User: The antibody covers a face of β-strands edged by loops on a PaaI family thioesterase, where isoleucine and phenylalanine side chains lie among acidic residues and lysines. These are the sequences.
Target: MREDATLEEVQKKFANDHFASDVVGVRIVEASKGHAICELDVEDRLRNEKGGIMGGAIFTLADFAIVAASAIGQEASVSVNINIEFMSATKGDKLIAEASVDKEGRHLAFYNCFVKDSLGRPIARVTATVMHVA
Starting antibody, heavy then light chain: VH: QVQLQQSGTELKKPGASVKISCKATGYTFKYYWIEWIKQRPGHGLEWIGEIRPSSGTTNYNENFKGKATFTANTSSNTVYMQLSSLTSEDSAVYYCARNSSRFVLDYWGQGTLVTVSA VL: DIVMTQSQKFMSTSVGDRVSVTCKASQNIWNQVAWYQEKPGQSPKTLIYSASRRASGVPDRFTGSASGTDFTLTITNVQSEDLAEYFCQQRYNVPYTFGGGTKLEIK

Folding the sequences together gives this model.
């Protein structure tokens, strides 16, 4: 994707990720090279049998943010490793994830992603290794 | 252009209450949390809490529960902070600030000086 | 509550210099640190968030960095208008606590 891609262009490209965009409901709200912010509304359909937000939904939110951030200025990239630590139960009505590049190399990039709920609670923290394949 | 305009200086006696306003212009008011910050000379900055105007949802620093109360009026694009049972320790400059996406305060009000003296 | 400590309350420097303002967190807060500039007679202005990301309109001579629980705001090529008090704030968990501030004087 072009280094100077607009938010609208990024949103249009990633609307084709139907699992993240349509099934889970993740939205991209900011995106630039090495940085993205994504949101996810808390809805009952995302809850597990104990009433908490399913970890897979939180993971999808963070992964989508990392993918959006890492795609800008790159032709093709794949995630090699993603580690997520779930720190607190979600109590707000929205989850928000910020992905930021820690180091951009020629072949590998290293990302972090921090997830908060709308009450400012620290929900999850994520590290990722991304490989540039083109 | 985003702007947060706060109400003017307040002079109050101990035991009174005060209500500070923060009027937002230049953006879609209901989508952004507003945080409140206290600054006393020699005591630095303290986070008081925050409000989401669309839902009225609030989140308070425990140290300010019972002292500060936030409200919002979405028809006037204004948030309010009321301080009750004023003491000299409440004498400070109070700021409102806009929270962009939960990660950053991107715009600050000009501050409101509250002075509490007998 | 998470305590943010700015051990240097006052610093003095000259135009053109490099200066570093430090802040230490009482626990691991990842990169969830912001830096603010408060010039005399003005409200605070956000310089840095998420430890190293500059806010819109902030000159690139302001940089933020982190090492463990130690956070640094570095100002290169210091200008006379950088006369201000600088605060760190953790944004890891509520309440979002501030450091005590560092006043920078410019000769």
């Amino acid at each position: 994707m072009r280094e100077d891609a607009t938010l609208e262009e990024v949103q249009k490209k990633f609307a084709n990720d139907h699992f993240a965009s349509d099934v889970v409901g993740v939205r991209i709200v900011e995106a630039s090279k090495g940085h993205a912010i994504c949101e996810l509304d808390v809805e009952d359909r995302l809850r597990n049998e104990k009433g908490g937000i399913m970890g897979g939904a939180i993971f999808t939110l963070a992964d989508f943010a990392i993918v959006a951030a890492s795609a800008i200025g790159q032709e093709a990239s794949v995630s090699v490793n993603i580690n997520i630590e779930f720190m607190s139960a979600t109590k707000g009505d929205k989850l928000i994830a910020e992905a930021s590049v820690d180091k951009e190399g020629r072949h590998l990039a290293f990302y972090n992603c921090f997830v908060k709920d709308s009450l400012g609670r620290p929900i999850a923290r994520v590290t990722a290794t991304v490989m540039h394949v083109a | 252009q985003v702007q947060l305009q706060q109400s003017g200086t307040e002079l109050k006696k101990p035991g009174a209450s005060v209500k500070i306003s923060c009027k937002a212009t230049g953006y879609t008011f209901k989508y952004y949390w507003i945080e409140w910050i206290k600054q006393r000379p020699g005591h630095g900055l303290e986070w008081i809490g925050e409000i989401r105007p669309s839902s009225g949802t609030t989140n308070y620093n425990e140290n300010f529960k019972g002292k500060a109360t936030f409200t919002a009026n979405t028809s006037s694009n204004t948030v309010y902070m009321q301080l009750s049972s004023l003491t000299s320790e409440d004498s400070a400059v109070y700021y409102c600030a806009r929270n962009s996406s939960r990660f950053v305060l991107d715009y600050w009000g000009q501050g409101t000086l509250v002075t509490v003296s007998a | 509550d998470i305590v943010m400590t700015q051990s240097q309350k006052f610093m003095s420097t000259s135009v053109g210099d490099r200066v570093s303002v430090t802040c230490k967190a009482s626990q691991n807060i990842w990169n969830q640190v912001a830096w603010y500039q408060e010039k005399p007679g003005q409200s605070p202005k956000t310089l840095i968030y998420s430890a190293s990301r500059r806010a819109s309109g902030v000159p690139d001579r302001f940089t933020g960095s982190a090492s463990g629980t130690d956070f640094t705001l570095t100002i290169t090529n210091v200008q006379s208008e950088d006369l201000a008090e600088y605060f760190c704030q953790q944004r890891y968990n509520v309440p979002y606590t501030f450091g005590g501030g560092t006043k920078l004087e410019i000769k």
What does each chain hold, and how far can the answers be trusted?

Model: The heavy chain lies over Ile37, Ile96, Lys116 and Ser118 of the target, largely through its third CDR loop. The light chain covers Phe114, Asn112 and Pro122, and reaches Glu98. Numbering is sequential along each chain, not an antibody scheme. Structures and outcomes alike are computed: each effect is a structure prediction model's rating of the interface, and no experiment has confirmed any of them. The starting antibody is the first template.

User: Light Asn31, in CDR-L1, hydrogen-bonds to target Asn112. Briefly: light p.Asn31Phe and binding?

Model: Predicted to impair it, by a large margin. The model finds no reliable placement for this design, so there are no new contacts to read. One likely factor is that phenylalanine has no polar group to replace the amide's hydrogen bond. The template stays as it is.

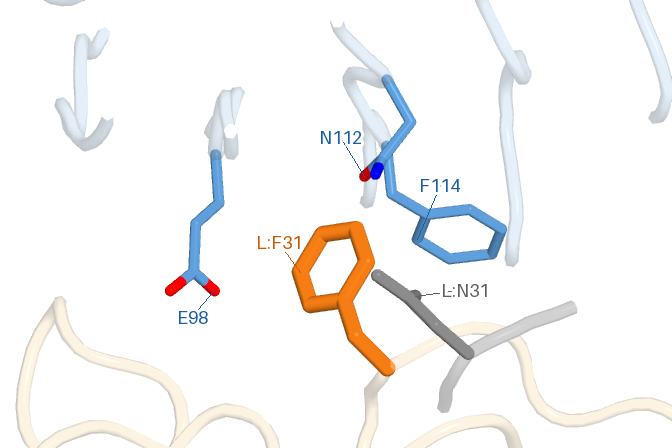
Light p.Asn31Phe, with the old side chain in gray, the new one in orange and target residues Glu98, Asn112 and Phe114 in blue. Throughout, dashed lines are the polar contacts of just the one model drawn; the text goes by what most predictions agree on, which may be fewer bonds.

User: Next, heavy p.Phe103Tyr + light p.Tyr92Gly + light p.Tyr96Phe. Heavy Phe103 lies against target Ile96, Ala97, Glu98, Phe114 and Lys116. Light Tyr92 packs on Phe114 and Pro122, and the side chain of light Tyr96 hydrogen-bonds to the backbone of Gly120. Does this trio impair binding to the target?

Model: Yes, the prediction is a large loss, again without a dependable pose. Glycine removes a whole aromatic ring, and phenylalanine at light 96 lacks the hydroxyl, so both losses may matter. The design cannot say which swap does the harm. The template is unchanged.

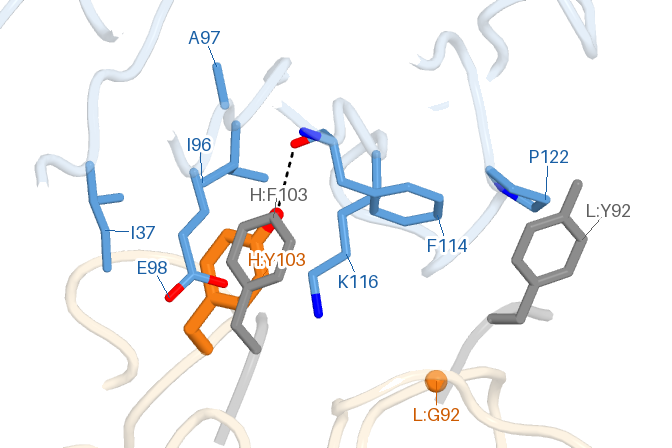
Heavy p.Phe103Tyr and light p.Tyr92Gly, beside target residues Ile96, Glu98, Phe114, Lys116 and Pro122.

User: Heavy Glu50, in CDR-H2, only grazes target Leu119. With respect to the target, does the heavy p.Glu50His design bind more tightly than the template?

Model: No; binding is predicted to be much weaker, and the model cannot settle the complex. So slight a contact doesn't explain so large a drop. The swap does remove a negative charge, but how that matters here is unclear. Glu50 stays.

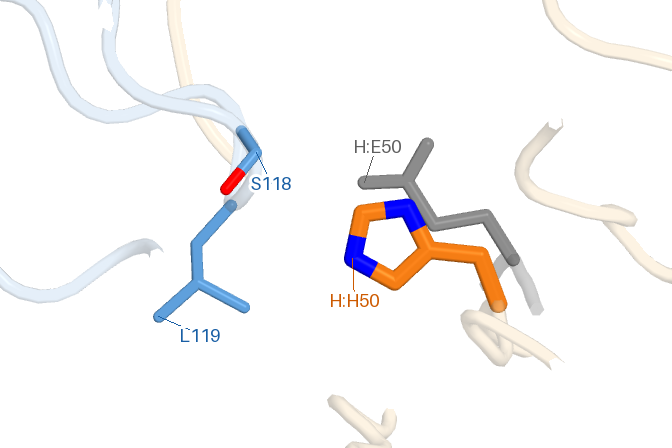
Heavy p.Glu50His, near target residues Ser118 and Leu119.

User: Return to light Asn31 and its hydrogen bond to target Asn112. Say we engineer light p.Asn31Asp into the template. Gain, loss, or no real change in binding?

Model: A large predicted loss, with no trustworthy pose. Aspartate is almost the same size as asparagine, so bulk is an unlikely cause; the new negative charge is the likelier one. Asn31 remains in the template.

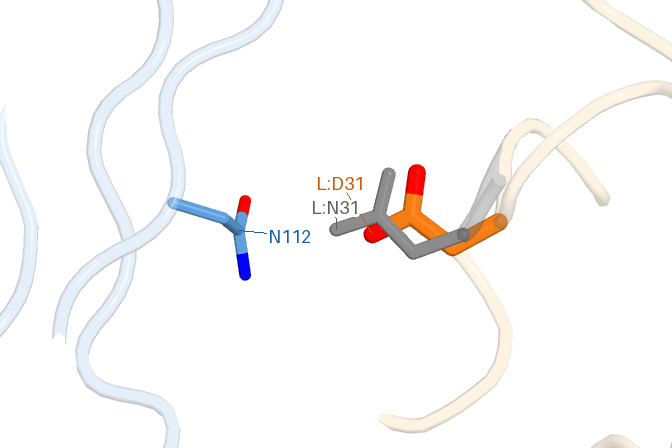
Light p.Asn31Asp, facing target residue Asn112.

User: Now heavy p.Arg52Glu + heavy p.Arg102Thr + heavy p.Phe103Ile. Arg52 forms a salt bridge with target Asp93 but sits close to Lys94, a like charge. Arg102 packs on Ile96 and Ser118, and its backbone hydrogen-bonds to Lys116. Phe103 covers Ile96, Ala97, Glu98, Phe114 and Lys116. Compared with the template, does this version improve binding?

Model: Yes, binding is predicted to improve, and all three swaps carry forward. Ile103 packs on Ile37 and Glu98, while Thr102 keeps the backbone bond to Lys116 and the contact with Ser118. Heavy Ser101 now hydrogen-bonds to Glu39, though it no longer packs on Ile37, and light Asn31 loses its bond to Asn112. Glu52 sits near Asp93, an unfavorable pairing of charges, so the gain probably comes from elsewhere in the trio. Which swap supplies it is not isolated.

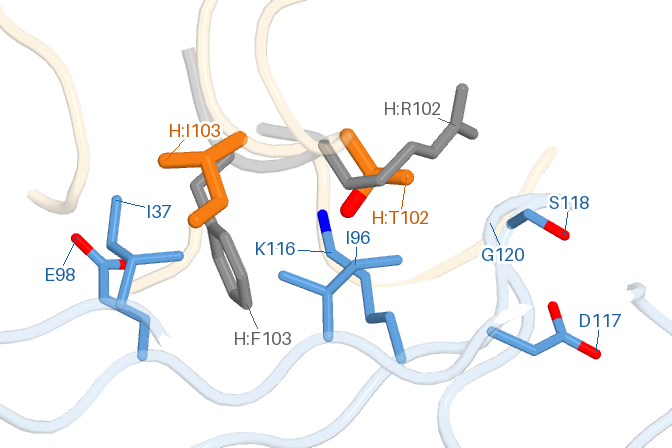
Heavy p.Arg102Thr and heavy p.Phe103Ile, among target residues Ile37, Ile96, Glu98, Lys116 and Ser118.

User: In this new template, heavy Ile103 packs on target Ile37 and Glu98. Can I order heavy p.Ile103Val without worrying about losing binding?

Model: No, binding is predicted to drop sharply. Val103 still meets Ile37 and Glu98, but neighboring Thr102 loses its contact with Ser118. Valine is slightly smaller, so it may fill the space less well, though the contacts alone don't account for a fall this large. Ile103 stays.

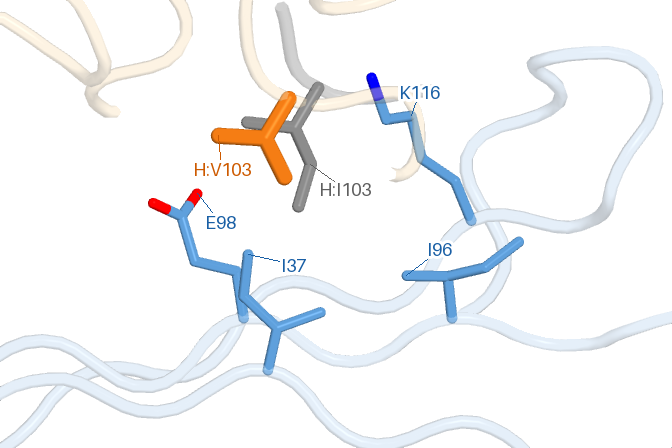
Heavy p.Ile103Val, with target residues Ile37, Ile96, Glu98 and Lys116.

User: Heavy Trp33 packs on target Ser118 and Leu119. Heavy Thr102 touches Ser118 and has its backbone bond to Lys116. Light Trp30 spreads over Asn112, Phe114, Arg125, Val126 and Thr127. Briefly: heavy p.Trp33Ser + heavy p.Thr102Arg + light p.Trp30Tyr and binding?

Model: Predicted to impair it badly, with no pose worth reading. Two tryptophans give way to smaller side chains, so lost contact area is a reasonable suspicion, but the three effects cannot be separated. None of the swaps is kept.

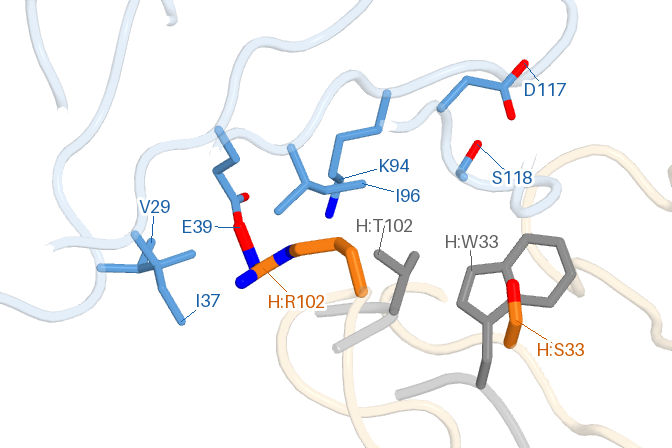
Heavy p.Trp33Ser and heavy p.Thr102Arg, near target residues Ile37, Lys94, Ile96 and Ser118.

User: Take heavy Thr102 alone, with its contact on target Ser118 and its backbone bond to Lys116. Does heavy p.Thr102Phe impair binding?

Model: No, it is predicted to improve binding, and Phe102 joins the template. It packs on Lys94, Ile96 and Ser118 and keeps the backbone bond to Lys116. Heavy Asn59 also comes to rest on Leu119, while light Arg91 no longer crowds the like-charged Lys116. The cost is Ser101's hydrogen bond to Glu39. The likely reason for the gain is that a large aromatic side chain covers more of the surface around Ile96 than threonine can.

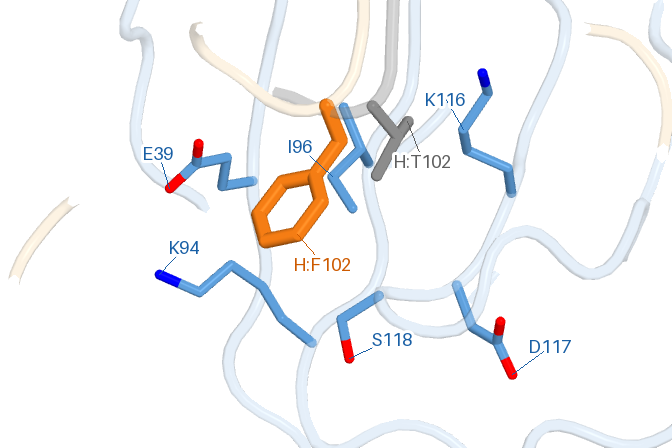
Heavy p.Thr102Phe, with target residues Lys94, Ile96, Lys116 and Ser118.

User: On the light chain, Ser50 hydrogen-bonds to target Glu98, Tyr92 packs on Phe114 and Pro122, and Val94 rests on Gly120. With respect to the target, does the light p.Ser50Asp + light p.Tyr92Phe + light p.Val94Ile design bind more tightly than the template?

Model: No; binding is predicted to be far weaker, and the antibody docks differently. Asp50 finds no lasting contact, Phe92 moves to target Arg47, and Ile94 shifts to Leu119. Aspartate would put a negative charge near Glu98, which may help push the antibody out of place, but the shares of the three swaps are unknown. The template keeps all three original residues.

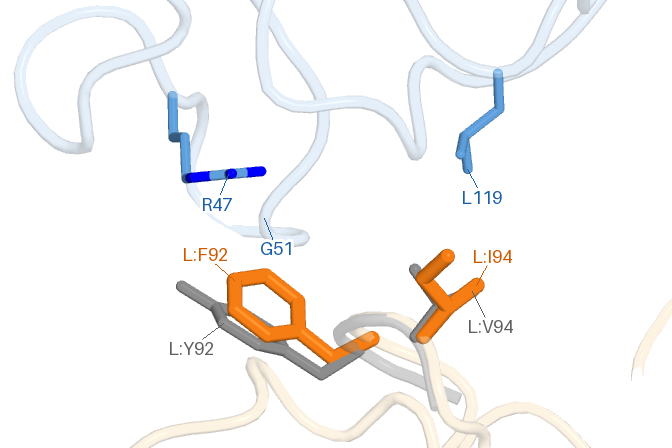
Light p.Tyr92Phe and light p.Val94Ile, with the old binder laid onto the new pose, near target residues Arg47, Gly51 and Leu119.

User: Heavy Ser101, in CDR-H3, now packs on target Ile37. Say we engineer heavy p.Ser101Phe into the template. Gain, loss, or no real change?

Model: A large predicted loss, even though Phe101 touches more of the target: Val29, Glu30 and Ile37. Phe102 gives up Lys94 at the same time. The bulky ring probably crowds a spot that suits a small residue and disturbs its neighbor. Ser101 stays.

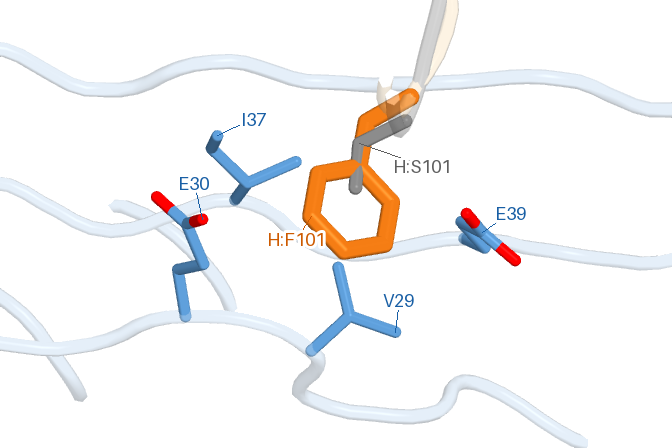
Heavy p.Ser101Phe, among target residues Val29, Glu30, Ile37 and Glu39.

User: Light Tyr92 still packs on target Phe114 and Pro122. Compared with the template, does light p.Tyr92Asp improve binding?

Model: No, binding is predicted to decline steeply, and the pose is unreliable. Aspartate is short, charged and without a ring, so it is a poor stand-in for tyrosine against Phe114 and Pro122. Tyr92 is retained.

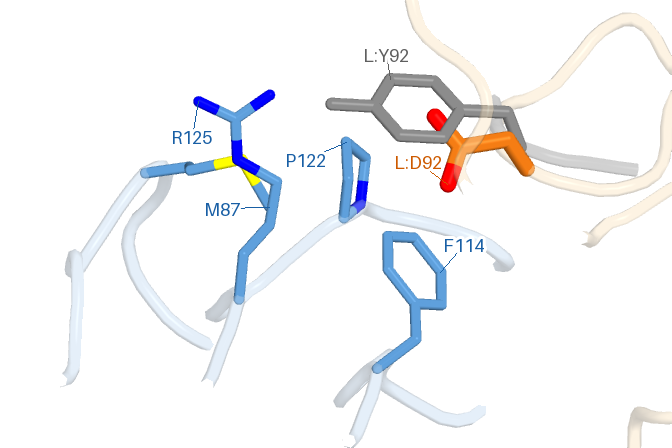
Light p.Tyr92Asp, laid onto the earlier design's pose, near target residues Met87, Phe114, Pro122 and Arg125.

User: Back to heavy Ser101 on target Ile37, this time with a smaller replacement than phenylalanine. Can I order heavy p.Ser101Val without worrying about losing binding?

Model: No, a large drop is predicted, with no dependable pose. Valine is bulkier than serine and lacks its hydroxyl; either difference could count. Serine holds its place in the template.

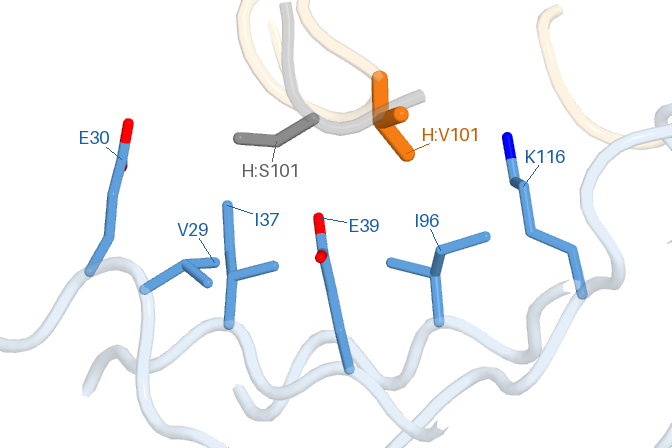
Heavy p.Ser101Val, laid onto the earlier design's pose, with target residues Glu30, Ile37, Glu39 and Ile96.

User: Light Asn31 has changed its surroundings: in the current template it merely brushes target Ser100 and Asn112. Briefly: light p.Asn31Phe here, and binding?

Model: Predicted to improve it, so Phe31 enters the template. It packs on Glu98, Ser100, Asn112 and Phe114. Heavy Ser101 gains a hydrogen bond to Glu30, and light Trp30 reaches Cys113. The same swap fails in the starting antibody, where Asn31 has a hydrogen bond to lose. Here it has little to give up, and an aromatic ring can add contact with Phe114, which may explain the reversal.

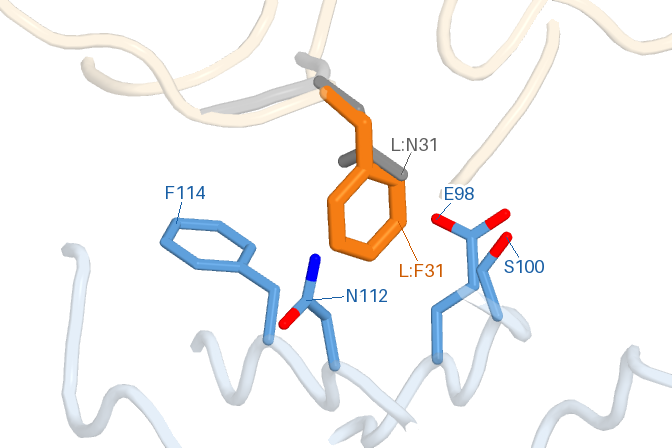
Light p.Asn31Phe in the later template, with target residues Glu98, Ser100, Asn112 and Phe114.

User: Heavy Ser101 now bonds to target Glu30 and packs on Ile37. Light Phe31 covers Glu98, Ser100, Asn112 and Phe114, and light Tyr49, a framework residue, skims Glu30, His35 and Glu98. Does heavy p.Ser101Gln + light p.Phe31Met + light p.Tyr49Leu impair binding?

Model: Yes, severely, by prediction. Gln101 keeps Ile37 but loses the bond to Glu30, and neither Met31 nor Leu49 holds a steady contact. Light Arg53 gains a salt bridge with Glu30 and light Gln32 a hydrogen bond to Lys116, yet these don't compensate. Losing two aromatic rings is a plausible cause, though the blame can't be divided. The template keeps Ser101, Phe31 and Tyr49.

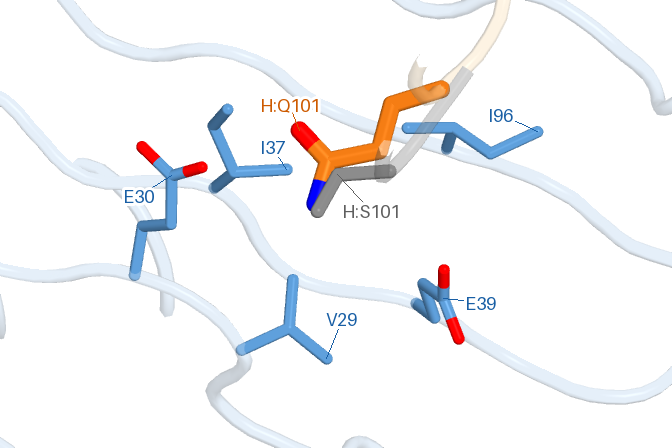
Heavy p.Ser101Gln, near target residues Val29, Glu30, Ile37 and Ile96.

User: Which design stands as the overall best?

Model: The template with light Phe31, predicted to bind far better than the starting antibody. It differs by heavy p.Arg52Glu + heavy p.Arg102Phe + heavy p.Phe103Ile + light p.Asn31Phe.
Final antibody, heavy then light chain: VH: QVQLQQSGTELKKPGASVKISCKATGYTFKYYWIEWIKQRPGHGLEWIGEIEPSSGTTNYNENFKGKATFTANTSSNTVYMQLSSLTSEDSAVYYCARNSSFIVLDYWGQGTLVTVSA VL: DIVMTQSQKFMSTSVGDRVSVTCKASQNIWFQVAWYQEKPGQSPKTLIYSASRRASGVPDRFTGSASGTDFTLTITNVQSEDLAEYFCQQRYNVPYTFGGGTKLEIK

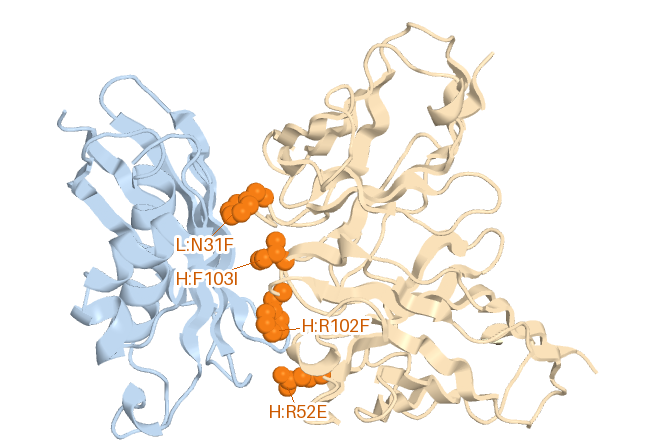
The whole final complex, with the target in pale blue, the binder in pale orange and the side chains that differ from the start as orange spheres.

User: So what does this target want from a binder?

Model: The predictions favor a closely fitted heavy CDR-H3. Position 101 wants small, polar serine beside Ile37 and Glu30: phenylalanine and valine each fail alone, and glutamine fails in company. Position 102 favors a broad aromatic over Ile96, Lys94 and Ser118. Position 103 favors isoleucine against Ile37 and Glu98, with even valine predicted to be much worse.

On the light chain, position 92 needs an aromatic residue against Phe114 and Pro122. Tyrosine is the safe choice, since phenylalanine is tried only in a failing group. Position 31 favors phenylalanine near Phe114, but only once the heavy loop has been rebuilt. Heavy Trp33 and light Trp30 look worth keeping for their broad contacts, although they are tested only together.

What to avoid is added negative charge on the light chain near Glu98 or Phe114: aspartate fails alone at 31 and 92, and in a group at 50. Heavy Glu50 is also best left alone, for reasons the contacts don't reveal. Heavy Glu52 remains an open question, because it arrives with two other swaps and sits beside like-charged Asp93.